# A nanobody against the helices and loops of ArtM

The surface this nanobody covers on ArtM, an arginine transport ATP-binding protein from Promicromonosporaceae, is made of helices and their neighboring loops. Leucine, valine and alanine form a hydrophobic patch, with arginines nearby and a loop bearing a tyrosine and an aspartate.

Target sequence: MNALVEVTAASRTHGTVQVLAPTSLCLGAGQGAAVVGANGAGKSTLLRLVAGTDTPTAGTVTVLGLAAVDARLRRRTQVSRLLGAAPTYPDLTVAEHLRLVEVAWGGHHPGPGVDEALAGAHLERVRDQYPGELSSGESQLFALALTLYRPAALVLLDEPEQRLDAVWRDVARRLVLAALDRGRTVLAATHDPGLRDALADRGPVVELAAPAR

Starting nanobody: QVQLQESGGGLVMTGGSLRLSCAVSGRTSEAFAMAWFRQAPGKEREFVSGMELLVGYKYSADSVKDRFTISRDKTKNTVYLQMNSLKPEDTAVYYCAADVVFEFGEIPDEDDYDYWGQGTQVTVSS

Predicted complex (target, then binder):
């Protein structure tokens, strides 16, 4: 078994309000999985449990061979995540953010290079702009591209298609598929049928039930 | 491994100043962030001020941001916390900490810091 993520009957309750019904999934190395369901079904909660930033009320979550909270601490270089607004440096351009990732990897970033990554994300025209100068769609695509540029084996994405029109959603789907083609493992919460269908060819689709009230 | 040693704590009157030092030794090329935390008696440890070491961005808790300044002397491999206008509420053990994993723009969670000093006591009297 080469599972990178193993969720076993994991649920989450805040006080008396269940926010995630018991959910199971198994995601092997190199697979992609889509998490789908209505708003409020617990998609973001499941991703936070896998990221180790929240703890299940019942059940277990194992990531990279450890309980998820331990993996968050001991496997940080192996996980990249977009689980909200991407933090950025306001005084660095779009291109400079990607170059900083290369520097942090000691100049041995496995690729693609900065120019190729920007081209794949359709961000060439804004390469010299700062994050505060981007449109909301450009900001979201930049956040996704930056998350994927960190060369971690496991990638966690919470609605990477949000705020994107149809053309940009296609770009986002292709970026995720390219990561999978490079052997990375992706768990994505999504409302986009195109991304769901693309991931369904690469691993499980997890449909969350509405949680009990 | 990275080793951290704090110094510069002590007793000071309200309104006074102290400068804390954190000497960094061992494998010095591995830290991407340094921070100061503090723990008052009976309270949880809290973030005070931190610095990302590749670009030099600095972050401070709102309660101290106009009074405390973090800085680094790369030639001495030392990180400082200049504490001005001290108040009795600043009384705590102050710890320096190092994070060896790069992440953009975030104040790392307390649990993300891999290396910690032993702490230095700061006491601010009325």
């Amino acid at each position: 078994m080469n599972a990178l993520v193993e969720v076993t009957a994991a649920s989450r309750t805040h006080g008396t309000v269940q926010v995630l019904a018991p959910t199971s999934l198994c995601l092997g190395a190199g697979q992609g999985a889509a998490v789908v369901g209505a708003n409020g079904a617990g998609k973001s909660t499941l991703l936070r449990l896998v990221a180790g930033t929240d703890t299940p009320t019942a059940g277990t979550v194992t990531v990279l061979g450890l309980a998820a909270v331990d993996a968050r601490l001991r496997r940080r270089t192996q996980v990249s995540r977009l689980l909200g607004a991407a933090p950025t440096y306001p005084d660095l351009t779009v291109a400079e953010h990607l170059r900083l990732v290369e520097v942090a990897w000691g100049g041995h970033h496995p690729g693609p290079g900065v120019d190729e990554a920007l081209a794949g994300a359709h961000l060439e025209r804004v390469r010299d702009q700062y994050p505060g100068e981007l449109s909301s769609g450009e900001s979201q695509l930049f956040a996704l591209a930056l998350t994927l540029y960190r060369p971690a084996a496991l990638v966690l994405l919470d609605e990477p298609e949000q705020r994107l029109d149809a053309v940009w959603r296609d770009v986002a789907r292709r970026l995720v598929l390219a990561a999978l083609d490079r052997g990375r493992t992706v768990l994505a919460a999504t409302h986009d049928p195109g991304l769901r269908d693309a991931l369904a060819d690469r691993g499980p689709v997890v449909e969350l039930a509405a949680p009990a009230r | 491994q990275v080793q951290l040693q704090e110094s510069g704590g002590g007793l000071v009157m309200t309104g006074g100043s102290l400068r804390l030092s954190c000497a960094v030794s061992g494998r010095t090329s591995e830290a991407f962030a340094m921070a100061w935390f503090r723990q008052a008696p009976g309270k949880e440890r809290e973030f005070v001020s931190g610095m990302e070491l590749l670009v030099g961005y600095k972050y401070s808790a709102d309660s101290v941001k106009d009074r405390f300044t973090i800085s680094r002397d790369k030639t001495k491999n030392t990180v400082y916390l200049q504490m001005n206008s001290l108040k009795p509420e600043d009384t705590a053990v102050y710890y320096c900490a190092a994070d060896v994993v790069f992440e953009f723009g975030e104040i790392p969670d307390e649990d993300d810091y891999d290396y910690w000093g032993q702490g230095t006591q700061v006491t601010v009297s009325s």

The structures here are computed, and every effect on binding is a prediction rather than a measurement. Residues are numbered sequentially along each chain, without an antibody numbering scheme. Each design is made from the running best, initially the starting nanobody, and compared with it.

## The hydrophobic patch and Arg72

What does Phe32Tyr/Asp109Glu do? The binder's Phe32, in CDR1, rests against target Ala104, while Asp109, in CDR3, forms a salt bridge with target Arg72. Predicted binding is weaker. Both mutations are conservative, adding a hydroxyl and a methylene, but the model finds no reliable pose and neither can be blamed alone.

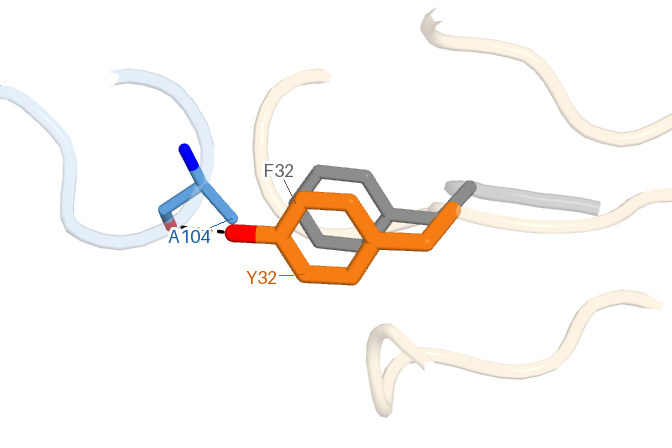
Phe32Tyr beside target Ala104, with the old side chain in gray, the new one in orange and the target's residues in blue. Throughout, dashed lines are the polar contacts of just the one model drawn; some don't hold up in repeat predictions, and the text doesn't count them.

How does Phe104His fare? The binder's Phe104, in CDR3, sits in a pocket formed by target Pro87, Tyr89, His97, Leu100, Val101 and Leu146. Predicted binding is far weaker, with no dependable placement. Histidine is probably too polar for these largely hydrophobic surroundings.

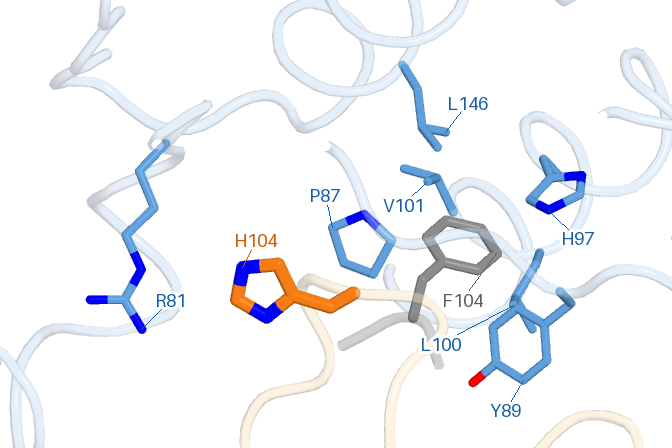
Phe104His among target residues including Pro87, Tyr89, His97 and Leu146.

What if Phe104Trp puts a larger ring into the same pocket? The result is much weaker predicted binding. Its contacts are uncertain, but tryptophan may be too bulky for the space.

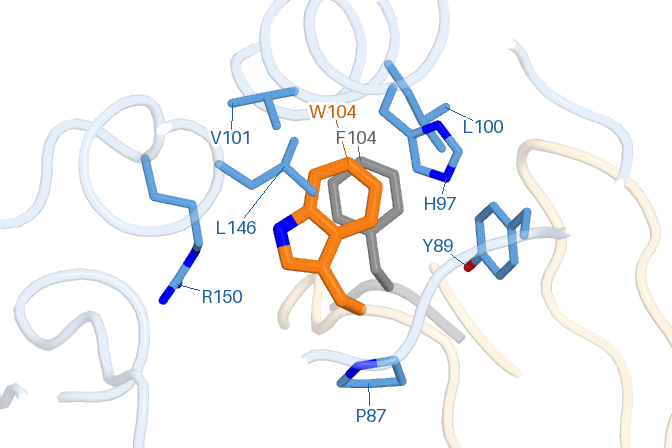
Phe104Trp with target residues including Tyr89, His97, Leu100 and Arg150.

And Phe104Pro/Asp109Gln, which changes both the pocket residue and a partner of target Arg72? The pair greatly weakens predicted binding and leaves the pose unresolved. Proline could distort CDR3 and glutamine removes a charge, though their effects cannot be separated.

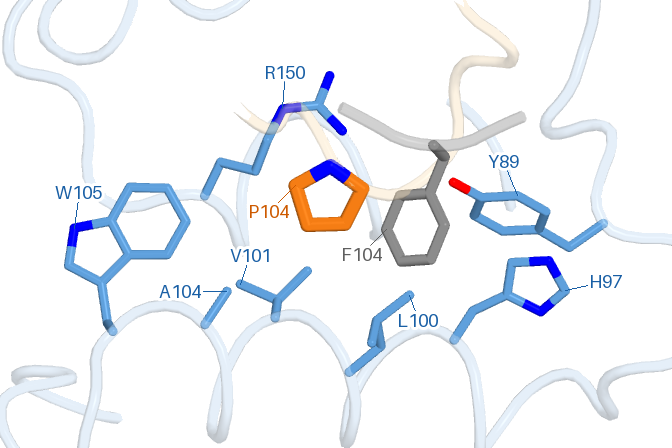
Phe104Pro with target residues including Tyr89, His97, Leu100 and Val101.

## Acidic side chains and the target's rim

What happens with Asp99Tyr, at a CDR3 residue that forms a salt bridge with target Arg76? Binding is predicted to be far weaker. No clear pose emerges, but a bulky neutral ring would give up the charge pairing and might crowd its neighbors.

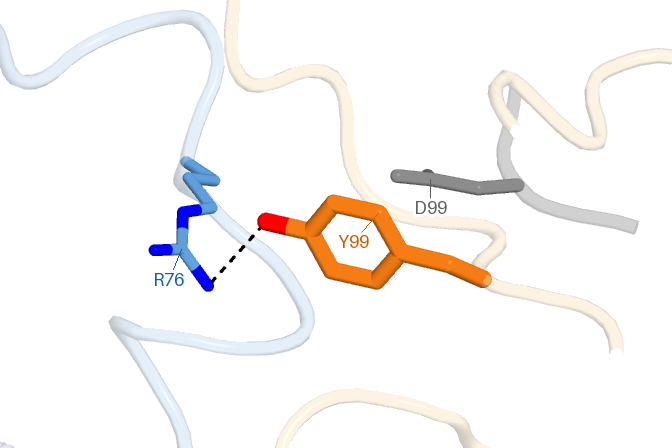
Asp99Tyr beside target Arg76.

Does Glu106Leu matter, given that the binder's Glu106 has no consistent contact with the target? It does: predicted binding weakens, and the complex is no longer modeled with confidence. The contacts do not explain why.

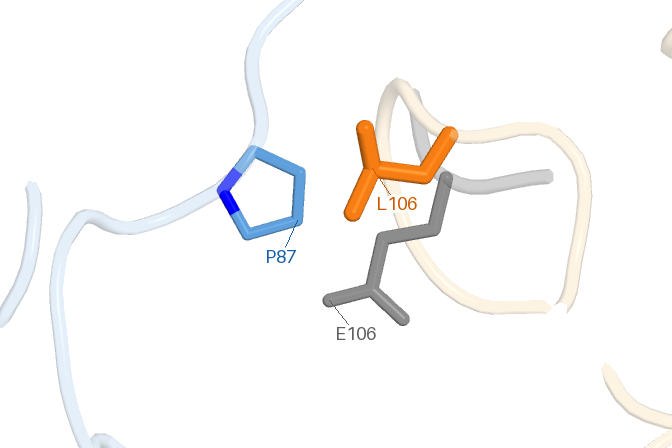
Glu106Leu near target Pro87.

How about Asp111Leu, where the binder's aspartate lies against target Leu73? Predicted binding comes out weaker, without a trustworthy pose. Pairing two leucines looks reasonable, but target Arg72 is next door and may favor an acidic neighbor.

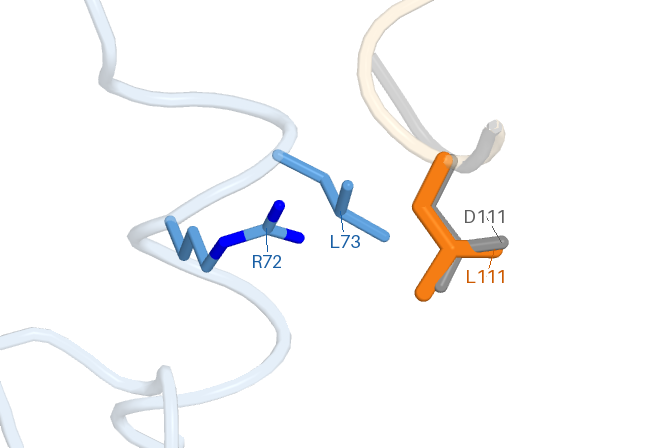
Asp111Leu laid onto the earlier design's pose, with target Arg72 and Leu73.

What comes of Glu52Asp, which shortens a CDR2 side chain touching target Tyr89? The prediction is weaker binding. The new geometry is uncertain, but since the charge is unchanged, lost reach is a plausible cause.

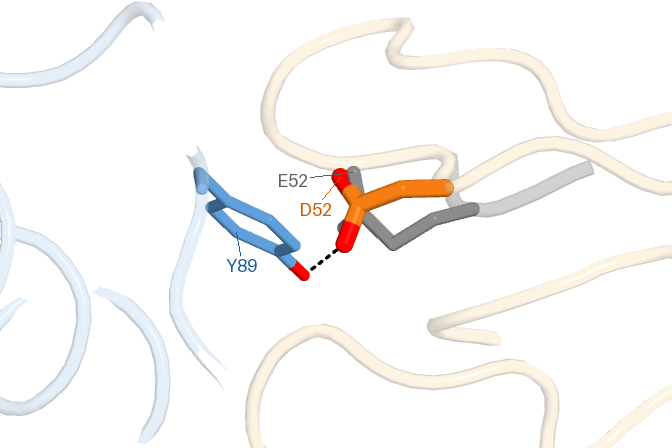
Glu52Asp beside target Tyr89.

Where does Phe32Pro/Tyr57Leu lead? The binder's Phe32 touches target Ala104, while Tyr57, in CDR2, lies against target Tyr89 and Asp91 and hydrogen bonds to that aspartate's side chain and backbone. Predicted binding is much weaker, and the model cannot settle on an arrangement. Proline may reshape CDR1, and leucine offers Asp91 no polar partner; either could contribute.

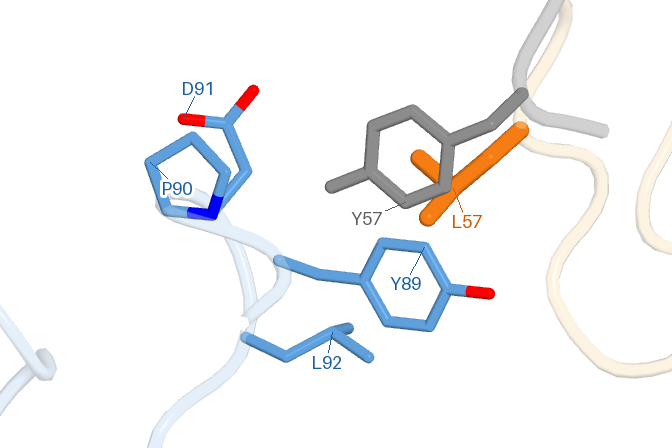
Tyr57Leu with target Tyr89, Pro90, Asp91 and Leu92.

What is the effect of Glu103Tyr, replacing a CDR3 glutamate that forms salt bridges with target Arg76 and Arg81? It weakens predicted binding. There is no reliable structure to inspect, but a neutral ring probably suits these arginines less well than a carboxylate.

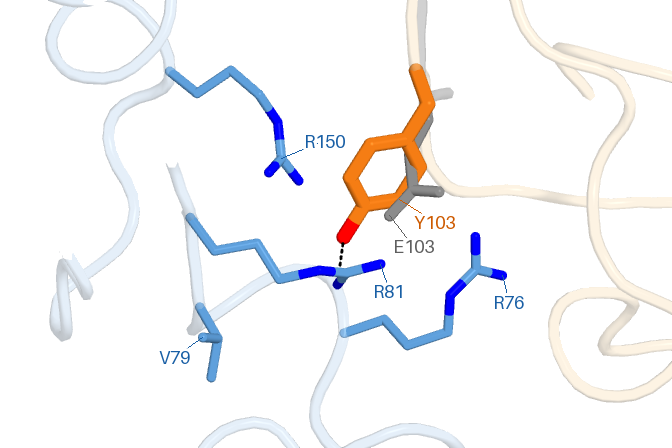
Glu103Tyr with target Arg76, Val79, Arg81 and Arg150.

How does Glu106Met do, placing a flexible side chain at the binder position with no regular target partner? Predicted binding is far weaker and the pose is in doubt. Both hydrophobic replacements lose ground, so the glutamate may help through overall charge or loop shape, though the contacts establish neither.

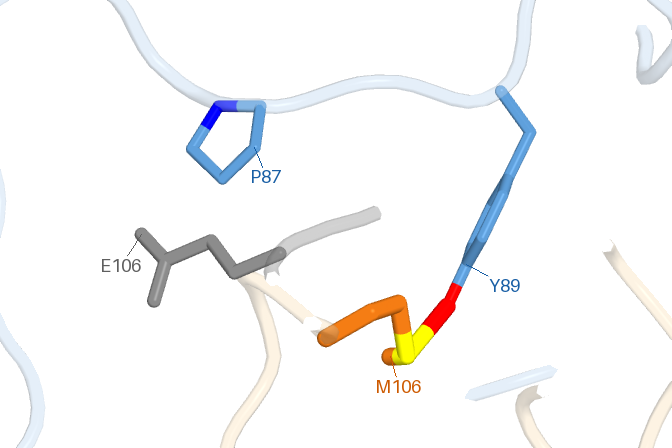
Glu106Met near target Pro87 and Tyr89.

## Around Tyr89 and Arg76

What does Phe104Ile do, exchanging the ring for a branched aliphatic side chain in the pocket between target Tyr89, Leu100 and their neighbors? Predicted binding is stronger, and this design becomes the running best. Ile104 touches target Tyr89, His97 and Leu146. Elsewhere, the binder's Val55 gains contact with target Leu92, and its Phe102 with target Val101.

Isoleucine reaches less of the pocket than phenylalanine did, yet may let the surrounding loops settle closer. It supplies hydrophobic surface without histidine's polarity, tryptophan's bulk or proline's backbone constraint.

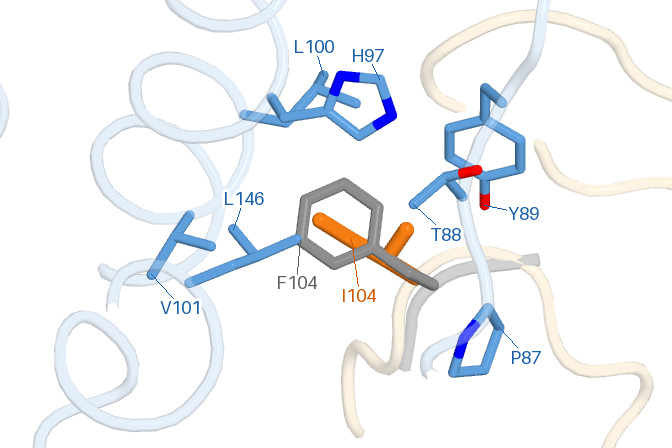
Phe104Ile among target residues including Tyr89, His97, Val101 and Leu146.

With Ile104 in place, how does Asp99Leu play out at the salt bridge to target Arg76? Much weaker binding is predicted, with no convincing pose. Tyrosine and leucine differ in shape but both remove the charge, which points to the carboxylate as the important feature.

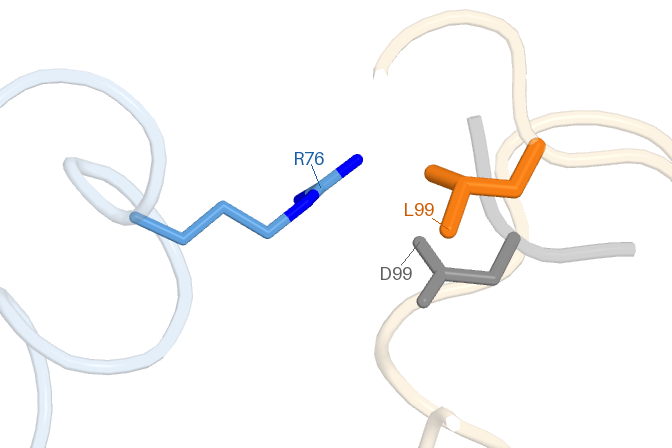
Asp99Leu beside target Arg76.

What about Tyr57Arg? In the running best, Tyr57 lies along target Tyr89, Pro90 and Asp91, hydrogen bonding to the aspartate. Predicted binding strengthens, and Arg57 is carried forward with Ile104. The arginine touches target Tyr89, the binder's Glu52 gains a hydrogen bond to that tyrosine, and Ile104 reaches target Val101. The contacts recently gained by Val55 and Phe102 disappear. A positive charge near target Asp91 may help, although this model shows no salt bridge between them.

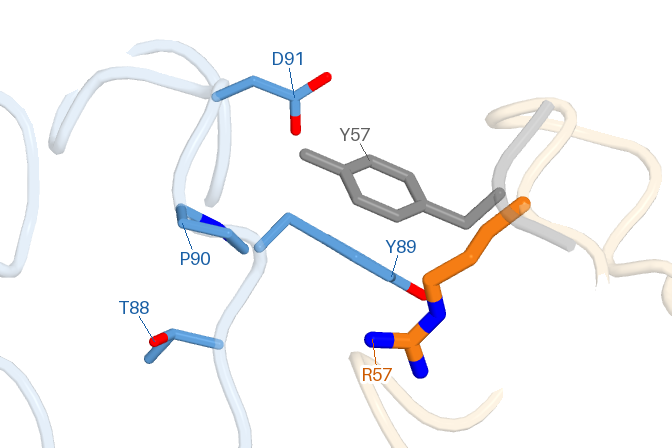
Tyr57Arg with target Thr88, Tyr89, Pro90 and Asp91.

## From Arg72 across to Leu100

What follows from Glu52Gln/Asp111Glu? The binder's Glu52 touches and hydrogen bonds to target Tyr89, while Asp111 rests on target Leu73. Together they give stronger predicted binding, and both join the running best.

Gln52 keeps the hydrogen bond, and Glu111 keeps the Leu73 contact while adding a salt bridge to target Arg72. The binder's Arg57 now forms a salt bridge with target Asp91, Ile104 trades target Val101 for Thr88, and Glu106 loses a contact it had picked up with target Pro87. The longer acid may reach Arg72 more easily, and a neutral residue at 52 may free Arg57 to pair with Asp91. Neither mutation is tested alone, so the credit belongs to the pair.

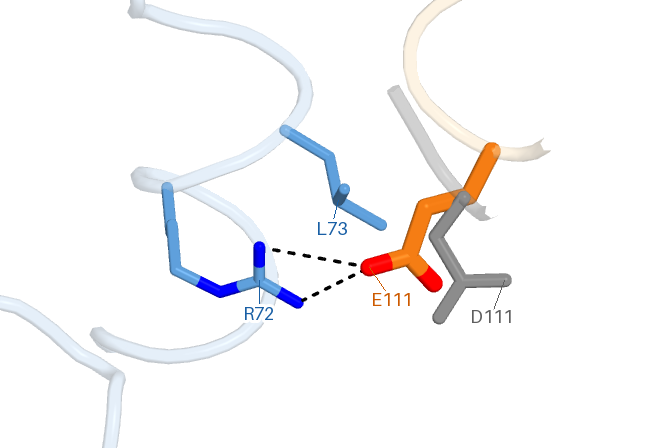
Asp111Glu beside target Arg72 and Leu73.

Does reversing a charge with Asp109Lys make a difference? The binder's Asp109 began as a partner of target Arg72 but by now has no persistent contact. Predicted binding is essentially unchanged, so the running best keeps its aspartate. Lysine finds no lasting partner either, perhaps because this position matters little with Glu111 engaging Arg72.

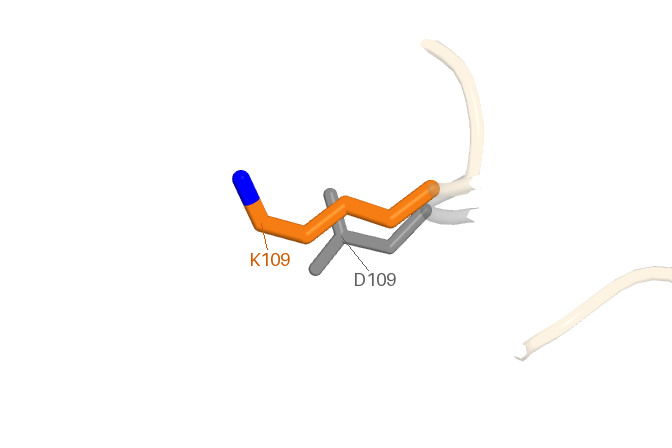
Asp109Lys, with no target residue close enough to be drawn.

How does Phe102Leu fare, where the CDR3 ring covers target Leu100, Val101 and Ala104? Predicted binding is weaker, and Phe102 stays. Leucine retains Leu100 and Ala104 but misses Val101. Meanwhile, the binder's Ile104 loses target Thr88 and Glu106 regains target Pro87. The broader ring probably spans this helix face better.

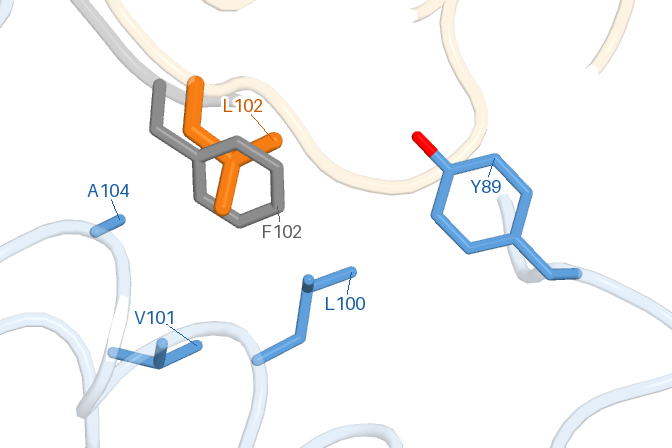
Phe102Leu with target Tyr89, Leu100, Val101 and Ala104.

## The whole interface

The best design overall is Glu52Gln/Tyr57Arg/Phe104Ile/Asp111Glu. Its predicted binding is far stronger than the starting nanobody's, and its interface is modeled with moderate confidence.

Final sequence: QVQLQESGGGLVMTGGSLRLSCAVSGRTSEAFAMAWFRQAPGKEREFVSGMQLLVGRKYSADSVKDRFTISRDKTKNTVYLQMNSLKPEDTAVYYCAADVVFEIGEIPDEEDYDYWGQGTQVTVSS

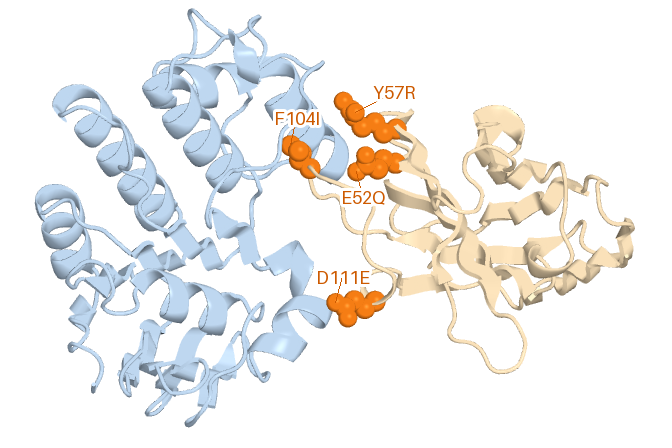
The final complex, with the target in pale blue, the binder in pale orange and the side chains that differ from the start as orange spheres.

The predictions favor a CDR3 that combines a well-fitted hydrophobic center with acidic surroundings. Binder position 104 does best with compact isoleucine in the pocket, and 102 with phenylalanine across the helix. The acids meet the target's arginines: Asp99 pairs with Arg76, Glu103 with Arg76 and Arg150, and Glu111 with Arg72. In CDR2, the models favor Arg57 facing target Asp91 and a side chain at 52 long enough to hydrogen bond to target Tyr89. The binder's Phe32, Leu54, Val55, Val101, Gly105 and Asp112 also make contact, though their individual importance is untested.

The predictions argue against polar or oversized rings at 104, a shorter side chain at 52, and hydrophobic replacements for the acids at 99, 103 and 111. That last caution extends to Glu106, even though it has no steady partner on the target.